The target is a tetratricopeptide repeat protein, or possibly one domain of it. Its binding site is largely helical, with an exposed hydrophobic patch bordered by acidic and basic side chains. The binder is a 112-residue nanobody. All structures and outcomes described here were predicted by computation, and none was measured experimentally.

Target sequence: MSEFTAYAIDVASVNHEGVGTSIDGVLIDPNTLRPFINDEQAADRSMANGTPTDQVVIHMARGELALAGNLIAESRFEDPTNAHLRVLDTELTRLQGDFDRAINRLRKLVDEFSGTYYEPLMQHHLGMSFFAKGDYKAAVTRFRTALEQRQQMGSSQHLLNASAGCLRLAEERAQN

Starting nanobody: EVQLVESGGGLVQAGGSLRLSCVASGIDISNDFMAWYRQPPGNERDWVATIFKDRTKYADSVKGRFTVSRDNAKNTLYLQMNSLEPEDTATYYCWDFDETIWGQGTLVTVSS

Folding the sequences together gives this model.
Amino acid sequence: MSEFTAYAIDVASVNHEGVGTSIDGVLIDPNTLRPFINDEQAADRSMANGTPTDQVVIHMARGELALAGNLIAESRFEDPTNAHLRVLDTELTRLQGDFDRAINRLRKLVDEFSGTYYEPLMQHHLGMSFFAKGDYKAAVTRFRTALEQRQQMGSSQHLLNASAGCLRLAEERAQN
Amino acid sequence: EVQLVESGGGLVQAGGSLRLSCVASGIDISNDFMAWYRQPPGNERDWVATIFKDRTKYADSVKGRFTVSRDNAKNTLYLQMNSLEPEDTATYYCWDFDETIWGQGTLVTVSS
Repeated sequence: MSEFTAYAIDVASVNHEGVGTSIDGVLIDPNTLRPFINDEQAADRSMANGTPTDQVVIHMARGELALAGNLIAESRFEDPTNAHLRVLDTELTRLQGDFDRAINRLRKLVDEFSGTYYEPLMQHHLGMSFFAKGDYKAAVTRFRTALEQRQQMGSSQHLLNASAGCLRLAEERAQN
Repeated sequence: EVQLVESGGGLVQAGGSLRLSCVASGIDISNDFMAWYRQPPGNERDWVATIFKDRTKYADSVKGRFTVSRDNAKNTLYLQMNSLEPEDTATYYCWDFDETIWGQGTLVTVSS
């Protein structure tokens, strides 16, 4: 079964600087769930060798949101119904600070793809937008749903770790 | 209720111009990935033009004659159609890829 997310958070490799991802050179800030570059040389190799979705995430991690947006647009023109690209557009919206718009769009994606292979991806990113907004209880609900669905589907260990890790981060925040 | 409503169609002579509007209600289409399609009589829907944020793309058959634009303040998508030809005769639909909804269409008839 193919993985559809461009990046996954690996909380098992958490260190003081960030949470690991499936893209060499890119970590996730556990306080904001924003991607950032921790190794420029590795990120350069990932950019050169990666898929368009990997390249989008690397642009996001570099704070190059206009470039990320341009690449998303080009990719969507070529594949307008692609679920992954629709989620990446909501990630861009989140990184631009429009959390409510990202949440509203992701709720509709969850409904549209309910019961399909893609639903856990959308639940997970919905959790990330709730987390960014500071609605940690809602984030917990979304990450728990994504984790349970990924367990039922037999998803890769990277995806399981991502949802479990984000769930733990959101639970810690919800208790404060 | 969420809906898209097209307007501005009608009968026009070849060489003329029309501007179509697609007004959204119940949703905010600001910067959405949207398109115009058209359905000639007795045929399937054909892609015409796409807009996403400030980027646009056009079918070869309309390049240079049609312009898609958006007014976020009015929650409205436009299609400016110039140098109309009889082959442009069709029902024109707007589509929002992110909300996955169609409008009901507006008929354009171009007479020779």

Residues are numbered sequentially along each chain, not by an antibody scheme. Initially, the nanobody's CDR1 and CDR2 loops covered target Phe77, while acidic residues in CDR1 and CDR3 faced target Arg76, Arg101, Arg105 and Lys108. Each candidate was made from, and compared with, the best design so far. Changed residues always belong to the binder, and their contact partners to the target.

## Candidate 1

Asp28 to Thr removed a salt bridge to Arg101, and Phe52 to Asn replaced a ring lying against Ala73, Phe77 and Asp89. The modelled interaction became stronger, and both changes were kept. Thr28 retained a backbone hydrogen bond to Arg101, Asn52 touched Ala73, and binder Lys53 reached Gly69. A smaller residue may have let CDR2 settle closer, although neither change was tested alone.

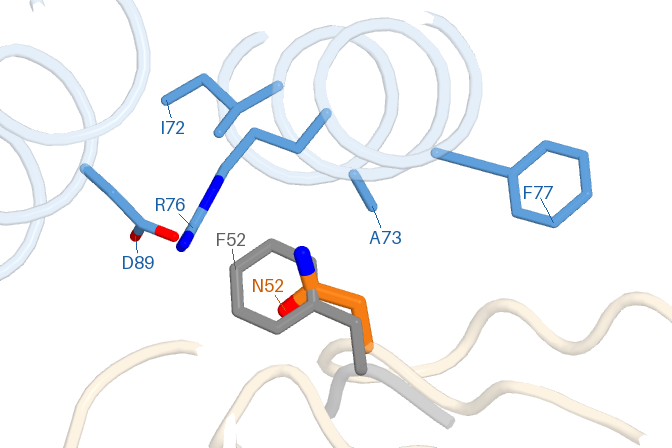
Phe52 to Asn near Ala73, Phe77 and Asp89, with the old side chain gray, the new one orange and target residues blue. Each close-up shows one of several predicted models, with close polar atoms joined by dashes; the description keeps to bonds found in a majority of the models.

## Candidate 2

Ser30 to Glu altered a residue with a backbone hydrogen bond to Arg101, while Asp98 to Glu lengthened an acid paired with Arg76 and Arg105. The candidate ranked far lower and could not be placed reliably. Position 98 lay close to target Asp89, so a longer acid may have met more repulsion.

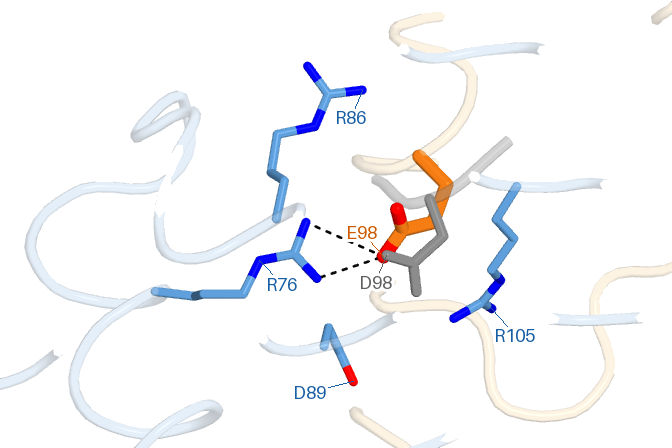
Asp98 to Glu among Arg76, Arg86, Asp89 and Arg105.

## Candidate 3

Thr28 to Ile affected another backbone hydrogen bond partner of Arg101. Arg55 to Asp reversed a charge that paired with Glu74 and rested against Asn70 and Ala73. Predicted binding was greatly impaired, with no dependable binding mode. Placing an acid opposite Glu74 was the likelier cause.

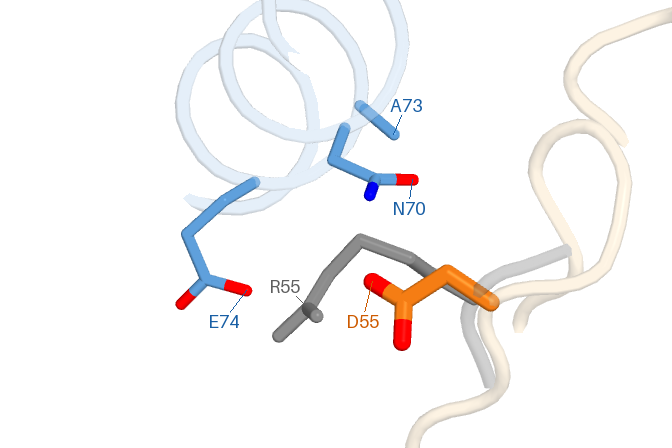
Arg55 to Asp beside Asn70, Ala73 and Glu74.

## Candidate 4

Ile29 to Tyr enlarged a residue that grazed Arg101, and Asp98 to Ser removed the salt bridges to Arg76 and Arg105. This pair came out far behind in the prediction, leaving the complex uncertain. Serine probably could not substitute for a well-placed carboxylate between the arginines.

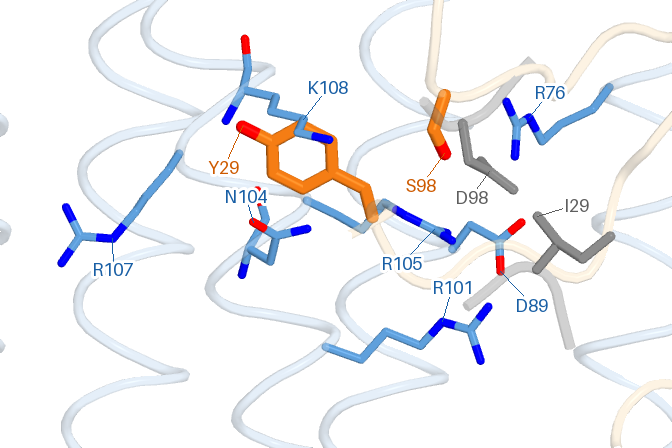
Asp98 to Ser and Ile29 to Tyr, with Arg76, Arg101 and Arg105.

## Candidate 5

Phe33 to Asp replaced the ring covering Arg76, Phe77 and Pro80, and Asn52 to Glu charged the position beside Ala73. The changes were predicted to be strongly deleterious, and no clear orientation emerged. Burying acids against this mostly nonpolar surface would be expected to carry a heavy desolvation cost.

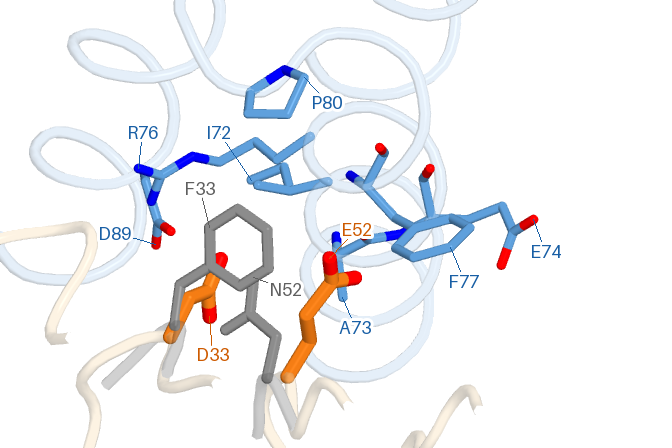
Phe33 to Asp and Asn52 to Glu near Ala73, Phe77 and Pro80.

## Candidate 6

In CDR3, Phe97 to Trp enlarged a ring resting on Pro80, and Ile101 to Thr changed a residue without a persistent partner. Binding was predicted to improve, and both were carried forward. Trp97 spanned Pro80 and Thr81, plausibly supplying the gain, whereas Thr101 only brushed Lys108. Binder Glu99 gained a salt bridge to Arg101, while CDR1 lost its hydrogen bonds to that arginine and its pairing with Arg105.

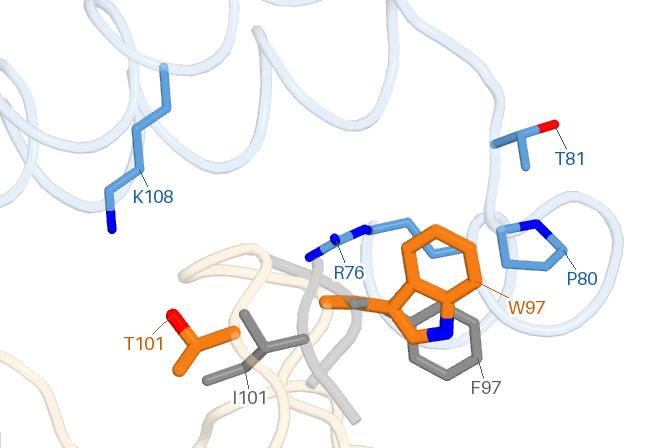
Phe97 to Trp and Ile101 to Thr, with Pro80, Thr81 and Lys108.

## Candidate 7

Lys53 to Leu neutralized a residue touching Ala73, and Thr100 to Asp added charge at the fringe of Arg86, Lys108 and Glu112. The modelled interaction weakened sharply, and its geometry was unresolved. Leucine could not pair with Asp89 as the lysine had at the start, which may have contributed.

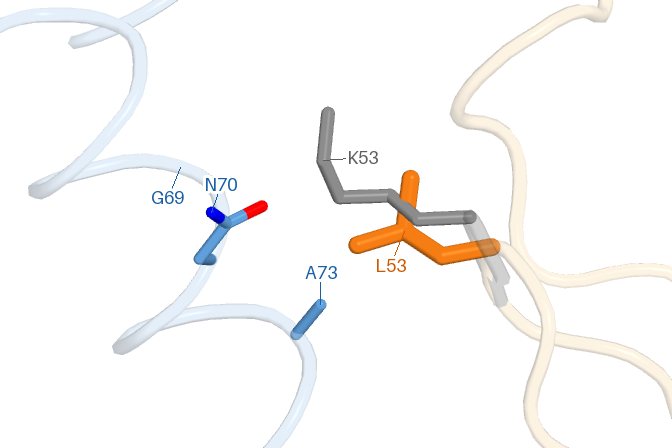
Lys53 to Leu beside Gly69, Asn70 and Ala73.

## Candidate 8

Phe33 to Glu put an acid in place of the ring on Arg76, Phe77 and Pro80, while Ile51 to Tyr enlarged a marginal neighbour of Phe77. The design ranked much lower, without a trustworthy placement. As with aspartate, losing the aromatic cover at position 33 was a plausible reason.

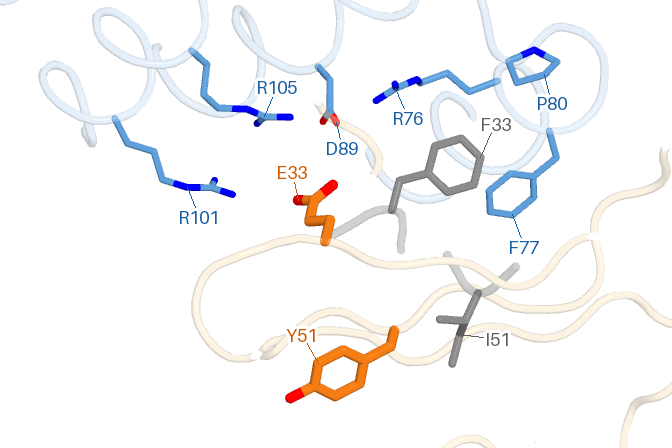
Phe33 to Glu and Ile51 to Tyr near Arg76, Phe77 and Pro80.

## Candidate 9

Thr50 to Phe and Thr56 to Trp introduced aromatic rings into CDR2, where the first threonine lay against Phe77 and the second skimmed it. The candidate came out far ahead in the prediction and became the best design so far. Phe50 covered both Phe77 and Pro80, while Trp56 remained peripheral. Binder Lys53 regained its salt bridge to Asp89, and binder Arg55 settled against Asn70 and Ala73. Fuller burial of the hydrophobic patch was the likely benefit, though the changes were not separated.

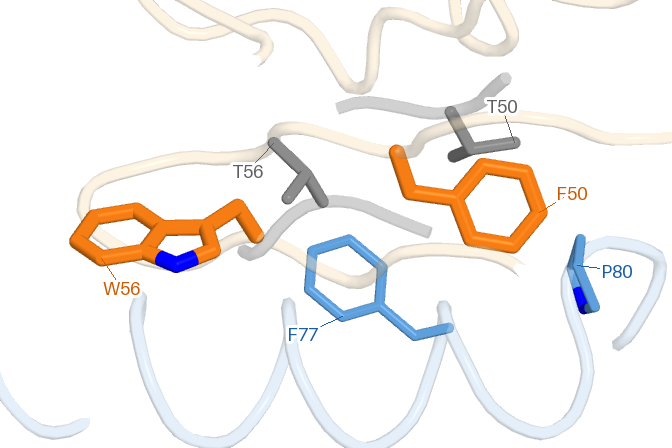
Thr50 to Phe and Thr56 to Trp, with Phe77 and Pro80.

## Candidate 10

Trp56 to Met changed a slight contact with Phe77, and Trp97 to Val shrank the residue covering Pro80 and Thr81. Together they were predicted to impair binding severely. Met56 stayed peripheral, Val97 merely grazed Arg76 and Arg86, and binder Asn52 and Lys53 left Ala73. Valine was apparently too short to reach the target's loop.

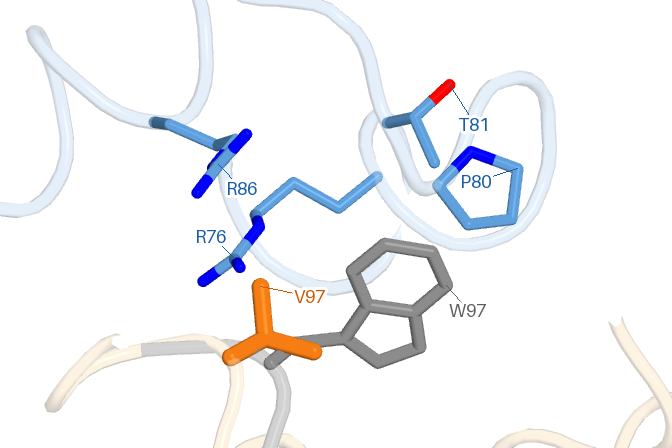
Trp97 to Val near Arg76, Pro80, Thr81 and Arg86.

## Candidate 11

Ile51 to Thr altered a residue at the edge of Phe77, and Glu99 to Phe removed salt bridges to Arg101 and Lys108. The modelled interaction was much weaker, with no credible arrangement of the chains. An uncharged ring probably suited this basic surface poorly.

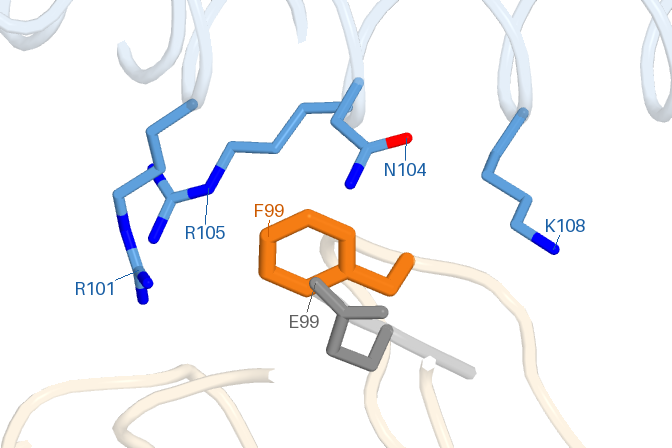
Glu99 to Phe among Arg101, Arg105 and Lys108.

## Candidate 12

Phe33 to Lys and Phe50 to Val replaced both rings over Phe77 and Pro80, the former also touching Arg76. This candidate fell far behind in the prediction. The nanobody shifted: Val50 still met the patch, Lys33 only brushed Ala73, and its framework residues Trp47 and Trp95 met target Pro80 and Arg86, respectively. The rings had presumably helped fix the orientation.

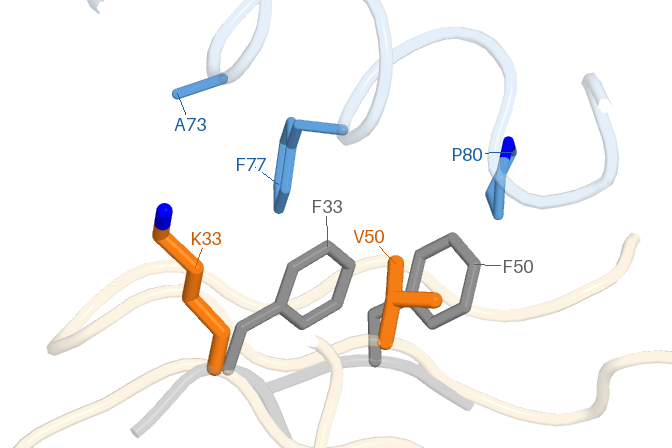
Phe50 to Val and Phe33 to Lys, with Ala73, Phe77 and Pro80.

## Candidate 13

Asp54 to His changed a residue with a backbone hydrogen bond to Asn70. Lys57 to Leu replaced one lying along Phe77 and pairing with Glu78. The pair was predicted to be highly deleterious, and the placement became doubtful. Leucine could mimic lysine's hydrocarbon stem but not its charge, a possible explanation.

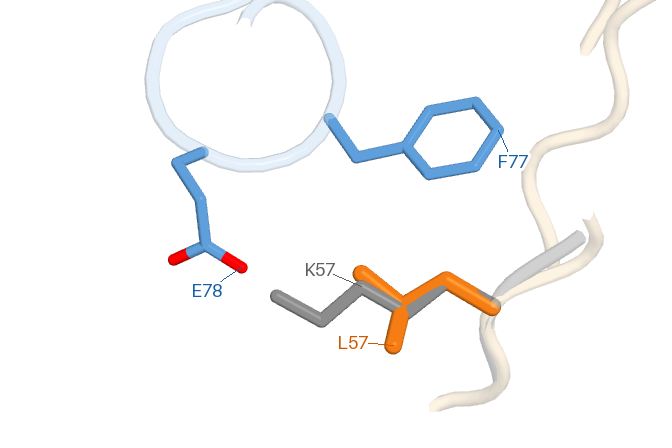
Lys57 to Leu beside Phe77 and Glu78.

## Candidate 14

Phe50 to Trp enlarged the ring on Phe77 and Pro80, and Asp54 to Glu lengthened the partner of Asn70. The result ranked far lower. Trp50 kept Phe77 but lost Pro80, Glu54 made no lasting contact, and binder Trp97 left Thr81. The indole may have been too bulky here.

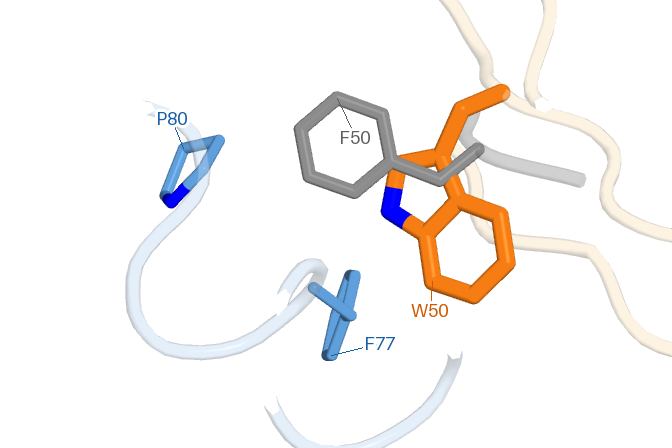
Phe50 to Trp against Phe77 and Pro80.

## Candidate 15

Asp32 to Trp removed a salt bridge to Arg101, while Lys53 to Asn shortened a residue touching Gly69 and Ala73 and pairing with Asp89. Predicted binding weakened greatly, and no convincing complex formed. Losing complementary charges in both loops probably accounted for this.

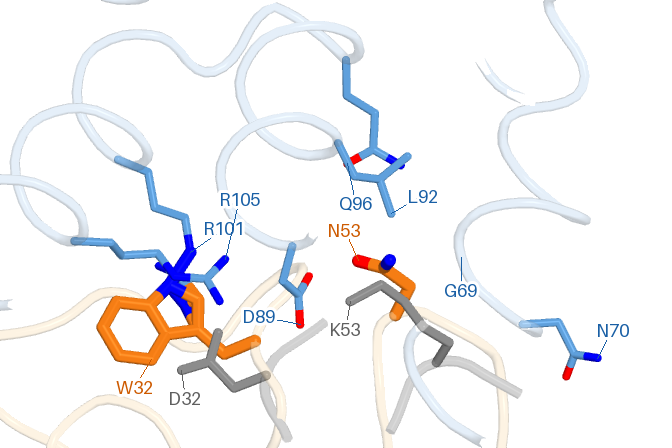
Lys53 to Asn and Asp32 to Trp, with Gly69, Asp89 and Arg101.

## Candidate 16

Phe50 to Thr and Asn52 to Phe restored the starting residues at positions contacting Phe77 and, respectively, Pro80 and Ala73. The reversal came out far behind in the prediction, with an uncertain binding mode. This supported the earlier CDR2 changes jointly, although the contacts did not explain why a pairing tolerated initially now fared so poorly.

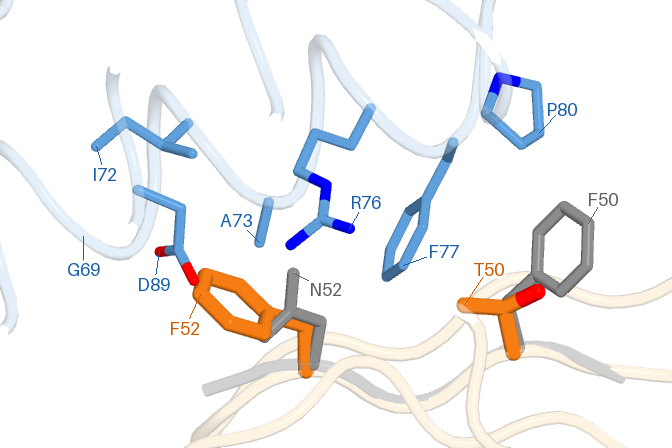
Asn52 to Phe and Phe50 to Thr near Ala73, Phe77 and Pro80.

## What the target favored

Candidate 9 was the best design overall, carrying Thr28, Phe50, Asn52, Trp56, Trp97 and Thr101. It ranked far higher than the start, with a confidently predicted interface.

Final nanobody: EVQLVESGGGLVQAGGSLRLSCVASGITISNDFMAWYRQPPGNERDWVAFINKDRWKYADSVKGRFTVSRDNAKNTLYLQMNSLEPEDTATYYCWDWDETTWGQGTLVTVSS

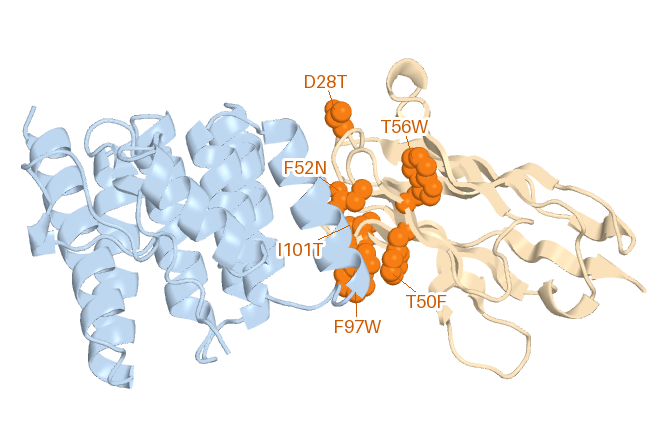
The final complex, with the target pale blue, the binder pale orange and side chains differing from the start as orange spheres.

Because changes came in pairs, preferences at individual positions remained inferences. The predictions favored an aromatic core, with binder Phe33 and Phe50 over target Phe77 and Pro80, Trp97 extending to Thr81, and a small, neutral Asn52 beside Ala73. Around it they favored complementary charges: binder Lys53, Arg55 and Lys57 opposite target Asp89, Glu74 and Glu78, and binder Asp32, Asp98 and Glu99 facing target Arg76, Arg101, Arg105 and Lys108. They disfavored charge at position 33, smaller residues at 50 or 97, tryptophan at 50, lengthening Asp54 or Asp98, and removing or reversing the surrounding charges.